Engineer: The target is a carrier domain-containing protein from Bacillota.

Target sequence: MRPETAGGDAMMMGDDVIRDLLVQVCGTREALRPGADLLEEGILDSLAMIDLLEGLEDLGIQIQPTRVPRDAFRTVEGILTLCRQAEKQE

Starting binder: SSEEVRWTKTLVKENKALLARYQSILAGVDPDSNLGRFLKRAIKLIEKSIKRFKAWIKEAEEEAARNQ

Predicted structure:
């Protein structure tokens, strides 16, 4: 596999890659709906949570649920903030 | 904090229940079918996550005990 698109794709795609992962693990674009509560609405269930955390680790982002508030996972913006904070520690 | 640890323990409990359900379904299907392959992958993921979450819980509780 030879990448023909070099340069800034990873930098510009950071949040978008995480949004794509979230939709993939939840199985619906409702995960991105403004105002959605992913936990209360059951969009991010237990299996989706595991998939999300594993997928984030594949991207180099480790989030330990013992060290972050549950409420951060209610919204896509909360998840993006967690990812941004975790990236800065490396 | 204790709230984050409590929430993580709930995740472990829910995933243990899911693991048992998936293991039961897998026992009744062809393991080389599409469903069988999905279940085997999901089971491995769930087992890995339970082990990791439990380790993180233990670490957090030990930290809290040291800070008492």
């Amino acid at each position: 596999m030879r990448p023909e698109t070099a340069g800034g794709d990873a930098m510009m795609m950071g949040d978008d890659v995480i949004r794509d992962l979230l939709v993939q693990v939840c199985g619906t674009r409702e995960a991105l709906r403004p105002g959605a509560d992913l936990l209360e609405e059951g969009i991010l269930d237990s299996l989706a949570m595991i998939d999300l955390l594993e997928g984030l680790e594949d991207l180099g982002i480790q989030i330990q649920p013992t060290r972050v508030p549950r409420d951060a996972f209610r919204t896509v913006e909360g998840i993006l903030t967690l990812c941004r904070q975790a990236e800065k520690q490396e | 904090s204790s709230e984050e640890v409590r929430w993580t323990k709930t995740l472990v409990k829910e995933n243990k229940a899911l693991l048992a359900r998936y293991q039961s379904i897998l026992a009744g299907v062809d393991p080389d079918s599409n469903l069988g392959r999905f279940l085997k992958r999901a089971i491995k993921l769930i087992e890995k996550s339970i082990k990791r979450f439990k380790a993180w819980i233990k670490e957090a509780e030990e930290e809290a005990a040291r800070n008492q």

Analyst: All structures here are computer models, and the effects on binding are predicted from them, not measured.

Engineer: What does Leu45→Asn do in the binder's second helix?

Analyst: Predicted binding is about the same, so the starting design stays the reference. Leucine lies against target Ile50, Asp51 and Glu54, while asparagine only grazes Glu54. Binder Leu11 gains contact with target Ser46, which may offset the loss.

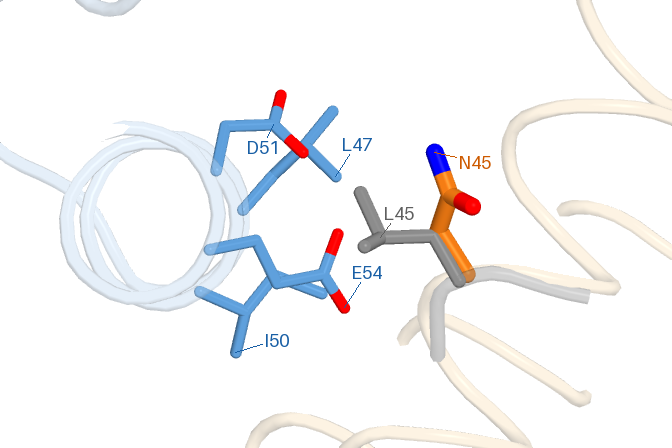
Leu45→Asn, with the old side chain gray, the new one orange, and target Leu47, Ile50, Asp51 and Glu54 blue. Throughout, dashed lines are the polar contacts of just the one model drawn; the text goes by what most predictions agree on, which may be fewer bonds.

Engineer: And Trp56→Val, further along that helix?

Analyst: It ranks far lower. Tryptophan covers target Gln62, Gln64 and Pro65, and with valine the binder cannot be placed reliably. A small side chain probably cannot replace that broad ring.

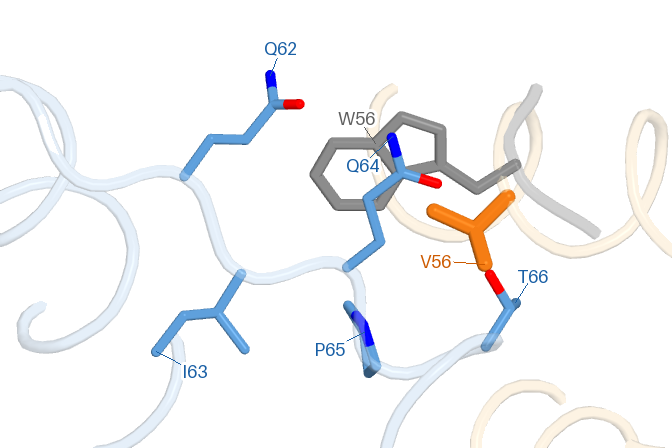
Trp56→Val laid onto the reference pose, beside target Gln62, Gln64 and Pro65.

Engineer: What about Thr8→Val in the first helix?

Analyst: The modelled interface deteriorates. Valine still sits against target Pro65 and Thr66 but lacks threonine's hydroxyl, and the hydrogen bonds to their backbone disappear. Binder Trp7 and Phe53 also lose their packing against target Pro65.

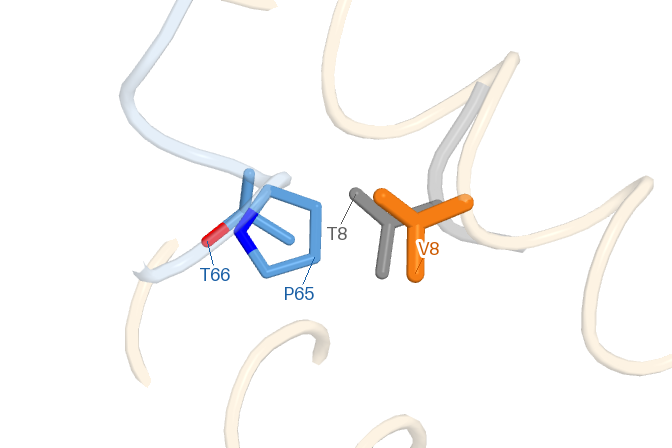
Thr8→Val beside target Pro65 and Thr66.

Engineer: How does Leu11→Tyr fare, a turn along?

Analyst: Predicted binding is weaker. Leucine only brushes target Met49 and Pro65, whereas tyrosine meets Ser46 and Met49 and hydrogen-bonds to the Ser46 backbone. However, binder Trp7, Glu14 and Leu18 lose contacts, suggesting that the larger ring unsettles its neighbours.

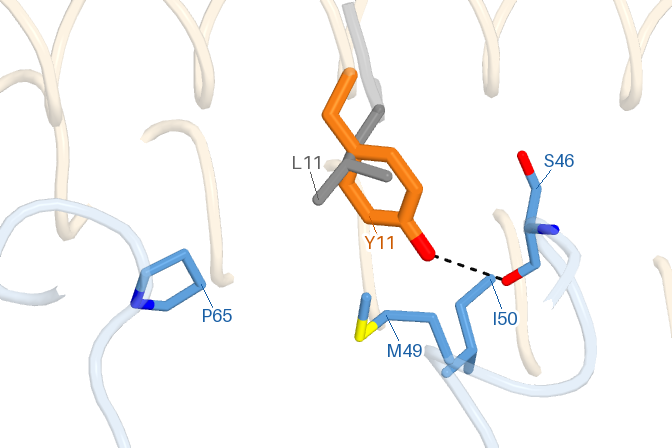
Leu11→Tyr with target Ser46, Met49, Ile50 and Pro65.

Engineer: The next step is Ile57→Val, in the second helix.

Analyst: The ranking holds level, and the change is not kept. Either residue merely skims target Thr66. Binder Trp7, Leu11 and Asn15 gain contacts, without evident benefit.

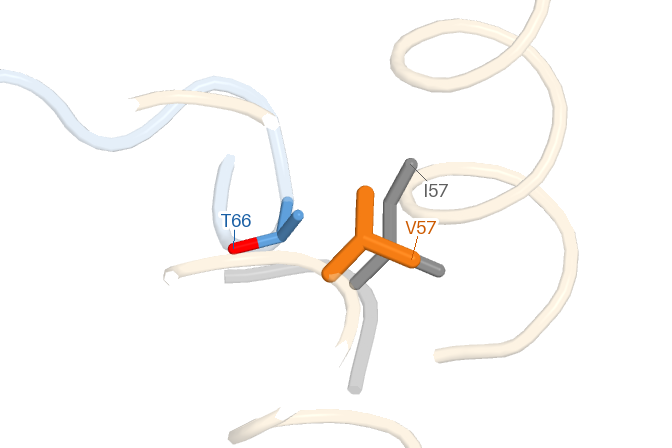
Ile57→Val near target Thr66.

Engineer: What happens with Thr8→Trp?

Analyst: It is predicted to diminish binding sharply, and no dependable bound arrangement emerges. Tryptophan is probably too bulky for the spot where threonine bonds to the backbone of target Pro65 and Thr66.

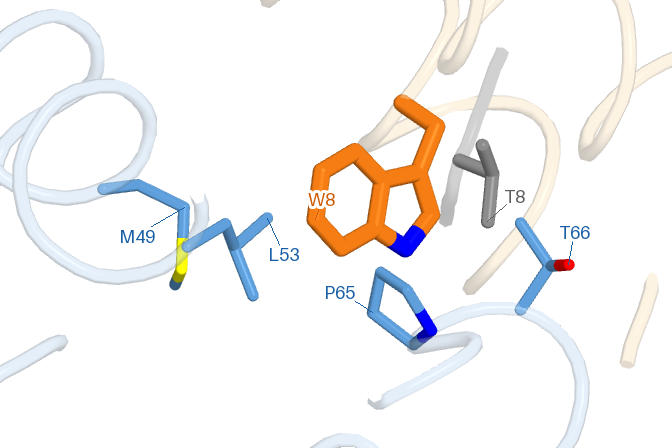
Thr8→Trp with target Met49, Leu53, Pro65 and Thr66.

Engineer: And Ile46→Leu, in the second helix?

Analyst: Predicted binding is essentially unchanged. Isoleucine touches target Leu47 and Ile50. Leucine, equally large and hydrophobic, keeps only Ile50, which seems sufficient here.

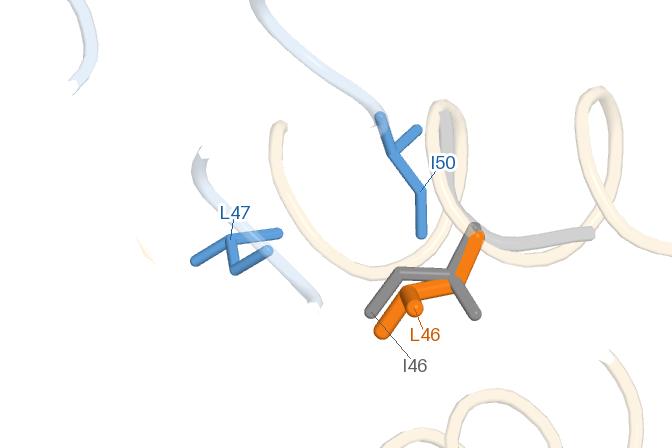
Ile46→Leu beside target Leu47 and Ile50.

Engineer: What about Ile46→Val instead?

Analyst: It also ranks about the same. Valine hardly reaches target Ile50, binder Tyr22 loses target Leu47, and binder Leu45 loses target Asp51. The contacts do not explain why this is tolerated. The reference keeps isoleucine.

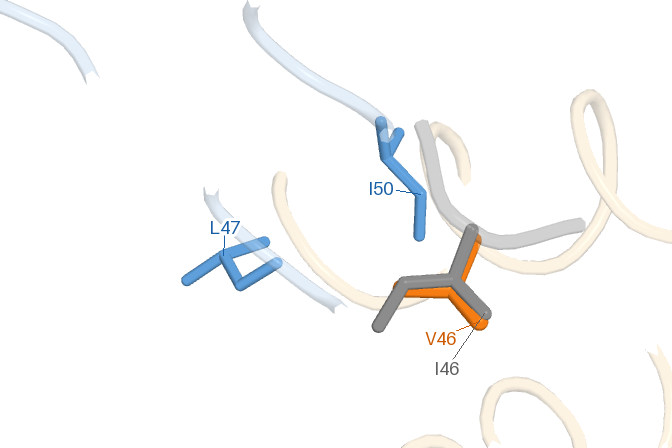
Ile46→Val beside target Leu47 and Ile50.

Engineer: What does Ala60→Leu do, late in the second helix?

Analyst: The design ranks lower. Leucine rests against target Thr66, which alanine scarcely reaches, so the contacts offer no clear reason for the decline.

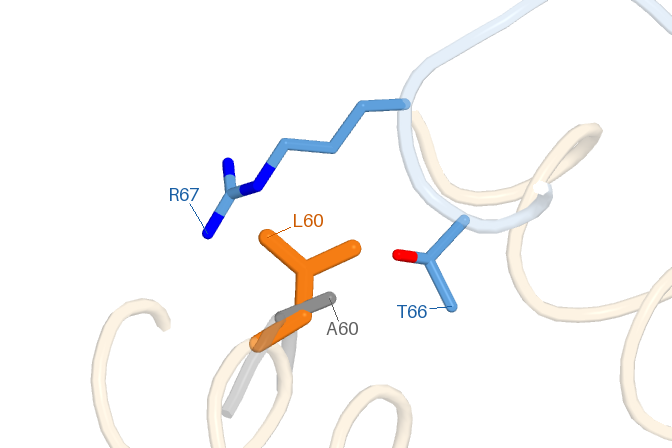
Ala60→Leu near target Thr66 and Arg67.

Engineer: How about Thr8→Ser?

Analyst: Predicted binding is much weaker. Serine has a hydroxyl, yet loses the backbone hydrogen bonds and only grazes target Pro65 and Thr66. Taken with valine and tryptophan, this suggests that the site needs a compact residue with both a hydroxyl for bonding and a methyl to seat it.

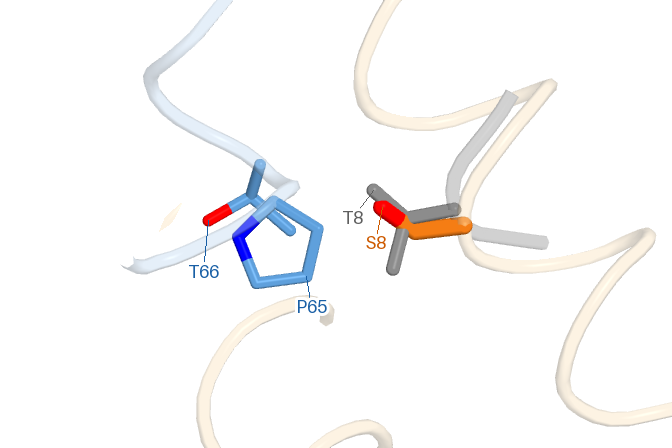
Thr8→Ser beside target Pro65 and Thr66.

Engineer: And Phe53→Leu, in the second helix?

Analyst: The modelled interface improves greatly, making this the new reference. Phenylalanine contacts target Leu53 and Pro65, and leucine keeps only Pro65. But binder Trp7 gains a hydrogen bond to the target's Val68 backbone, and binder Leu11 settles against target Ser46 and Ile50. The smaller side chain may let the first helix sit better.

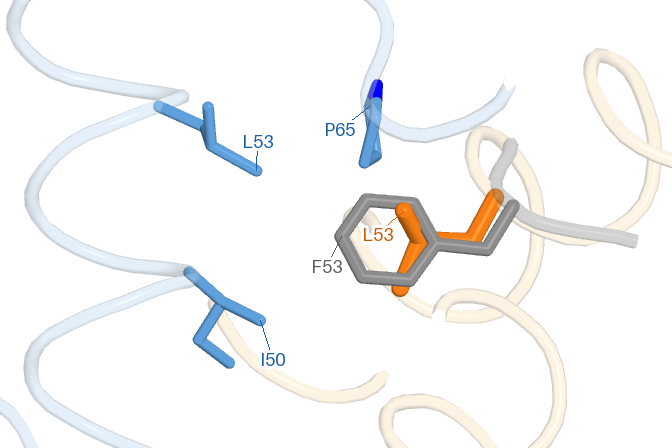
Binder Phe53→Leu with target Ile50, Leu53 and Pro65.

Engineer: What follows from Trp7→Phe in the first helix?

Analyst: It ranks far below the reference. Phenylalanine retains target Met49, Arg70 and Phe73, but loses the Pro65 packing and the hydrogen bonds to the Pro65 and Val68 backbone. Tryptophan's larger ring and its NH donor probably both matter.

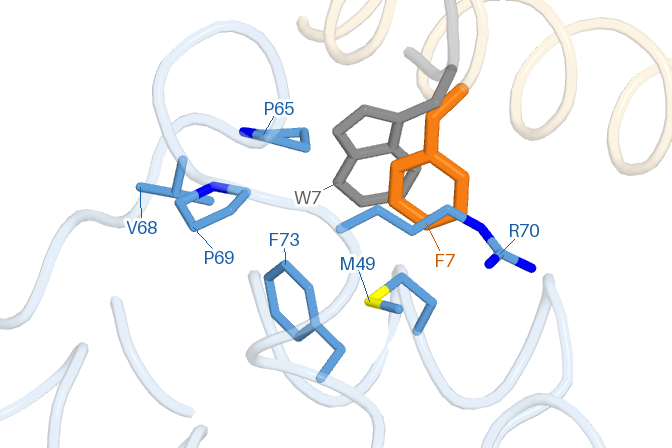
Trp7→Phe among target Met49, Pro65, Val68, Arg70 and Phe73.

Engineer: And Glu14→Val, on the same helix?

Analyst: The modelled interface deteriorates badly. Valine touches target Ser46 but cannot accept the hydrogen bond that glutamate does. That serine appears to want a polar partner here.

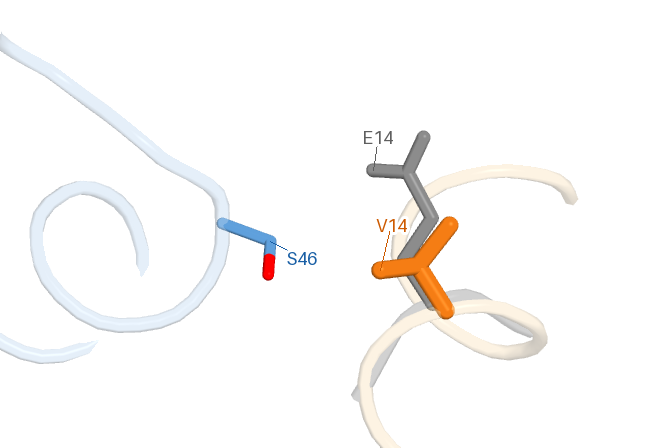
Glu14→Val beside target Ser46.

Engineer: What about Glu4→Trp, near the binder's N-terminus?

Analyst: Predicted binding is far weaker. Glutamate lies along target Thr66, Arg67 and Val68, while the variant has no trustworthy placement. The added bulk or the lost negative charge near Arg67 could be responsible.

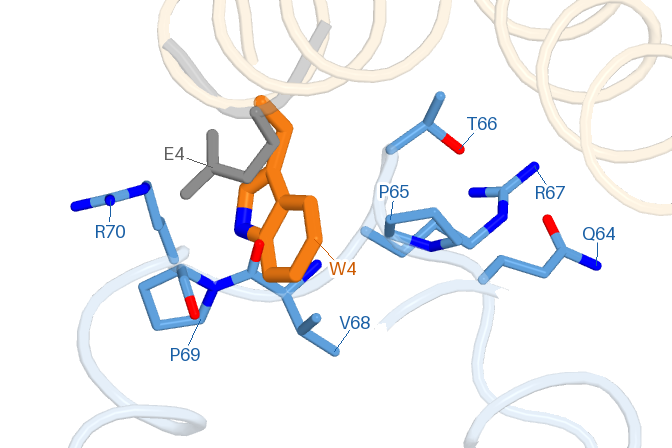
Glu4→Trp laid onto the reference pose, near target Thr66, Arg67 and Val68.

Engineer: The next step is Arg52→Lys, in the second helix.

Analyst: This is predicted to boost binding, and it joins the reference. Both residues form salt bridges with target Glu54 and Glu57, though lysine drops arginine's packing against Glu57. Positive charge suits this acidic patch, but the contacts leave lysine's advantage unexplained.

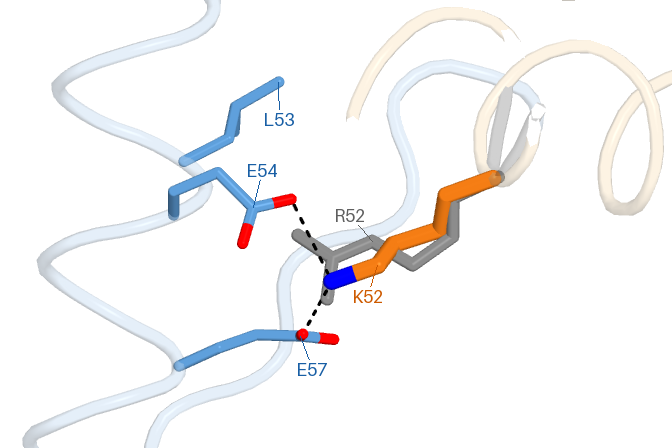
Arg52→Lys with target Leu53, Glu54 and Glu57.

Engineer: How does Lys16→Gln fare in the first helix?

Analyst: It ranks level with the reference, so lysine stays. Neither residue makes lasting contact with the target.

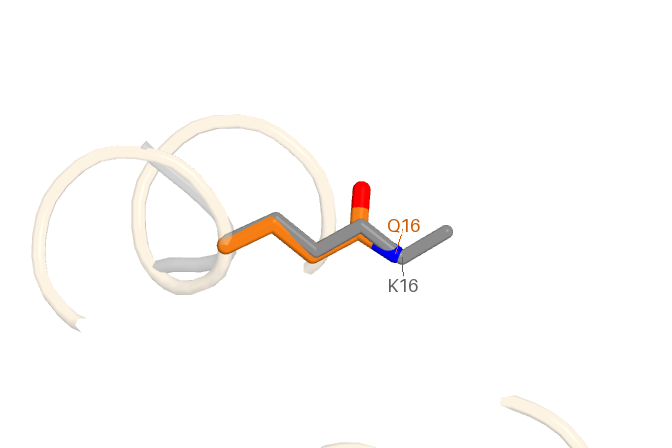
Lys16→Gln, with no target residue near enough to draw.

Engineer: What does Ile46→Val do on the current reference?

Analyst: This time predicted binding is much weaker. Valine keeps target Ile50 but loses Leu47, and binder Leu11 and Leu45 both lose target Ile50. The same change was neutral before Phe53→Leu + Arg52→Lys, so the newer interface seems to depend more on isoleucine's reach.

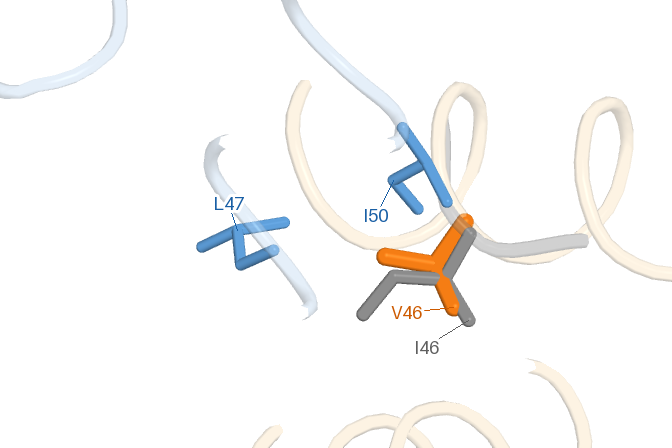
Ile46→Val with target Leu47 and Ile50.

Engineer: And Asn15→Leu, in the first helix?

Analyst: It ranks higher and becomes the reference. Leucine gives up asparagine's hydrogen bond to the target's Ser46 backbone while still touching Ser46 and Ile50. A hydrophobic partner may suit Ile50 better, enough to outweigh contacts lost by binder Leu11 and Leu18.

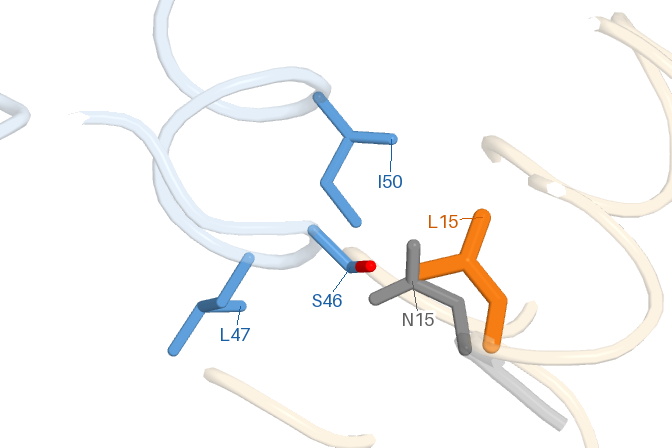
Asn15→Leu beside target Ser46, Leu47 and Ile50.

Engineer: What about Leu11→Val?

Analyst: The modelled interface deteriorates, so leucine stays. Leucine rests on target Ser46, which valine hardly reaches, and binder Trp7 loses its hydrogen bond to target Val68. Since tyrosine also ranks lower, an intermediate size may fit best.

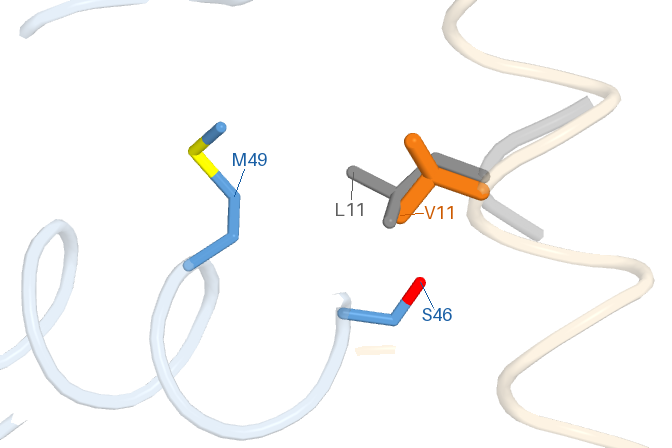
Leu11→Val near target Ser46 and Met49.

Engineer: Which design ranks highest overall?

Analyst: The one carrying Phe53→Leu + Arg52→Lys + Asn15→Leu. Its interface is modelled with confidence, and its predicted binding is far stronger than the starting design's.

Its sequence: SSEEVRWTKTLVKELKALLARYQSILAGVDPDSNLGRFLKRAIKLIEKSIKKLKAWIKEAEEEAARNQ

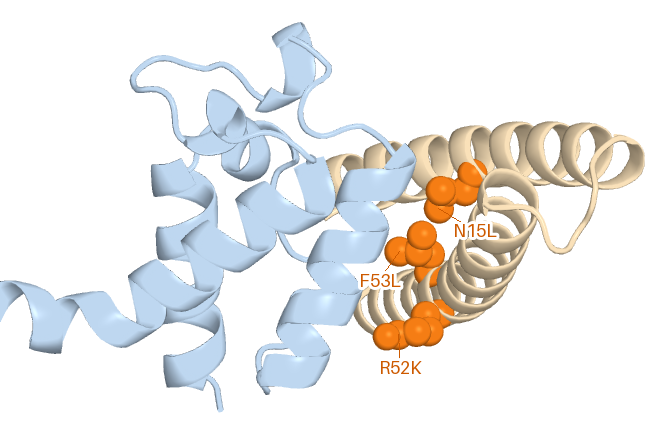
The whole final complex, with the target pale blue, the binder pale orange and the changed side chains as orange spheres.

Engineer: So what does this target want from a binder?

Analyst: The predictions favor a close fit to the target loop around Pro65. Binder Trp7 and Thr8 combine packing with hydrogen bonds to its backbone, Trp56 supplies a broad ring, and Glu4 lies alongside. At binder position 53, leucine is much preferred to phenylalanine.

On the target's helical surface, they favor binder Glu14 as a hydrogen-bond partner for target Ser46, and aliphatic side chains at binder positions 11, 15 and 46 over target Ser46, Leu47 and Ile50. The target's Glu54 and Glu57 pair with a positive charge at binder position 52, where lysine outranks arginine. Binder positions 16, 45 and 57 tolerate the change tried at each.

The predictions argue against shrinking either tryptophan, replacing Thr8, removing Glu14's hydrogen bond, or adding bulk at binder positions 4, 11 and 60. They also disfavor trimming Leu11 or Ile46 to valine in the higher-ranking designs, so a change tolerated in one background should not be assumed safe in another.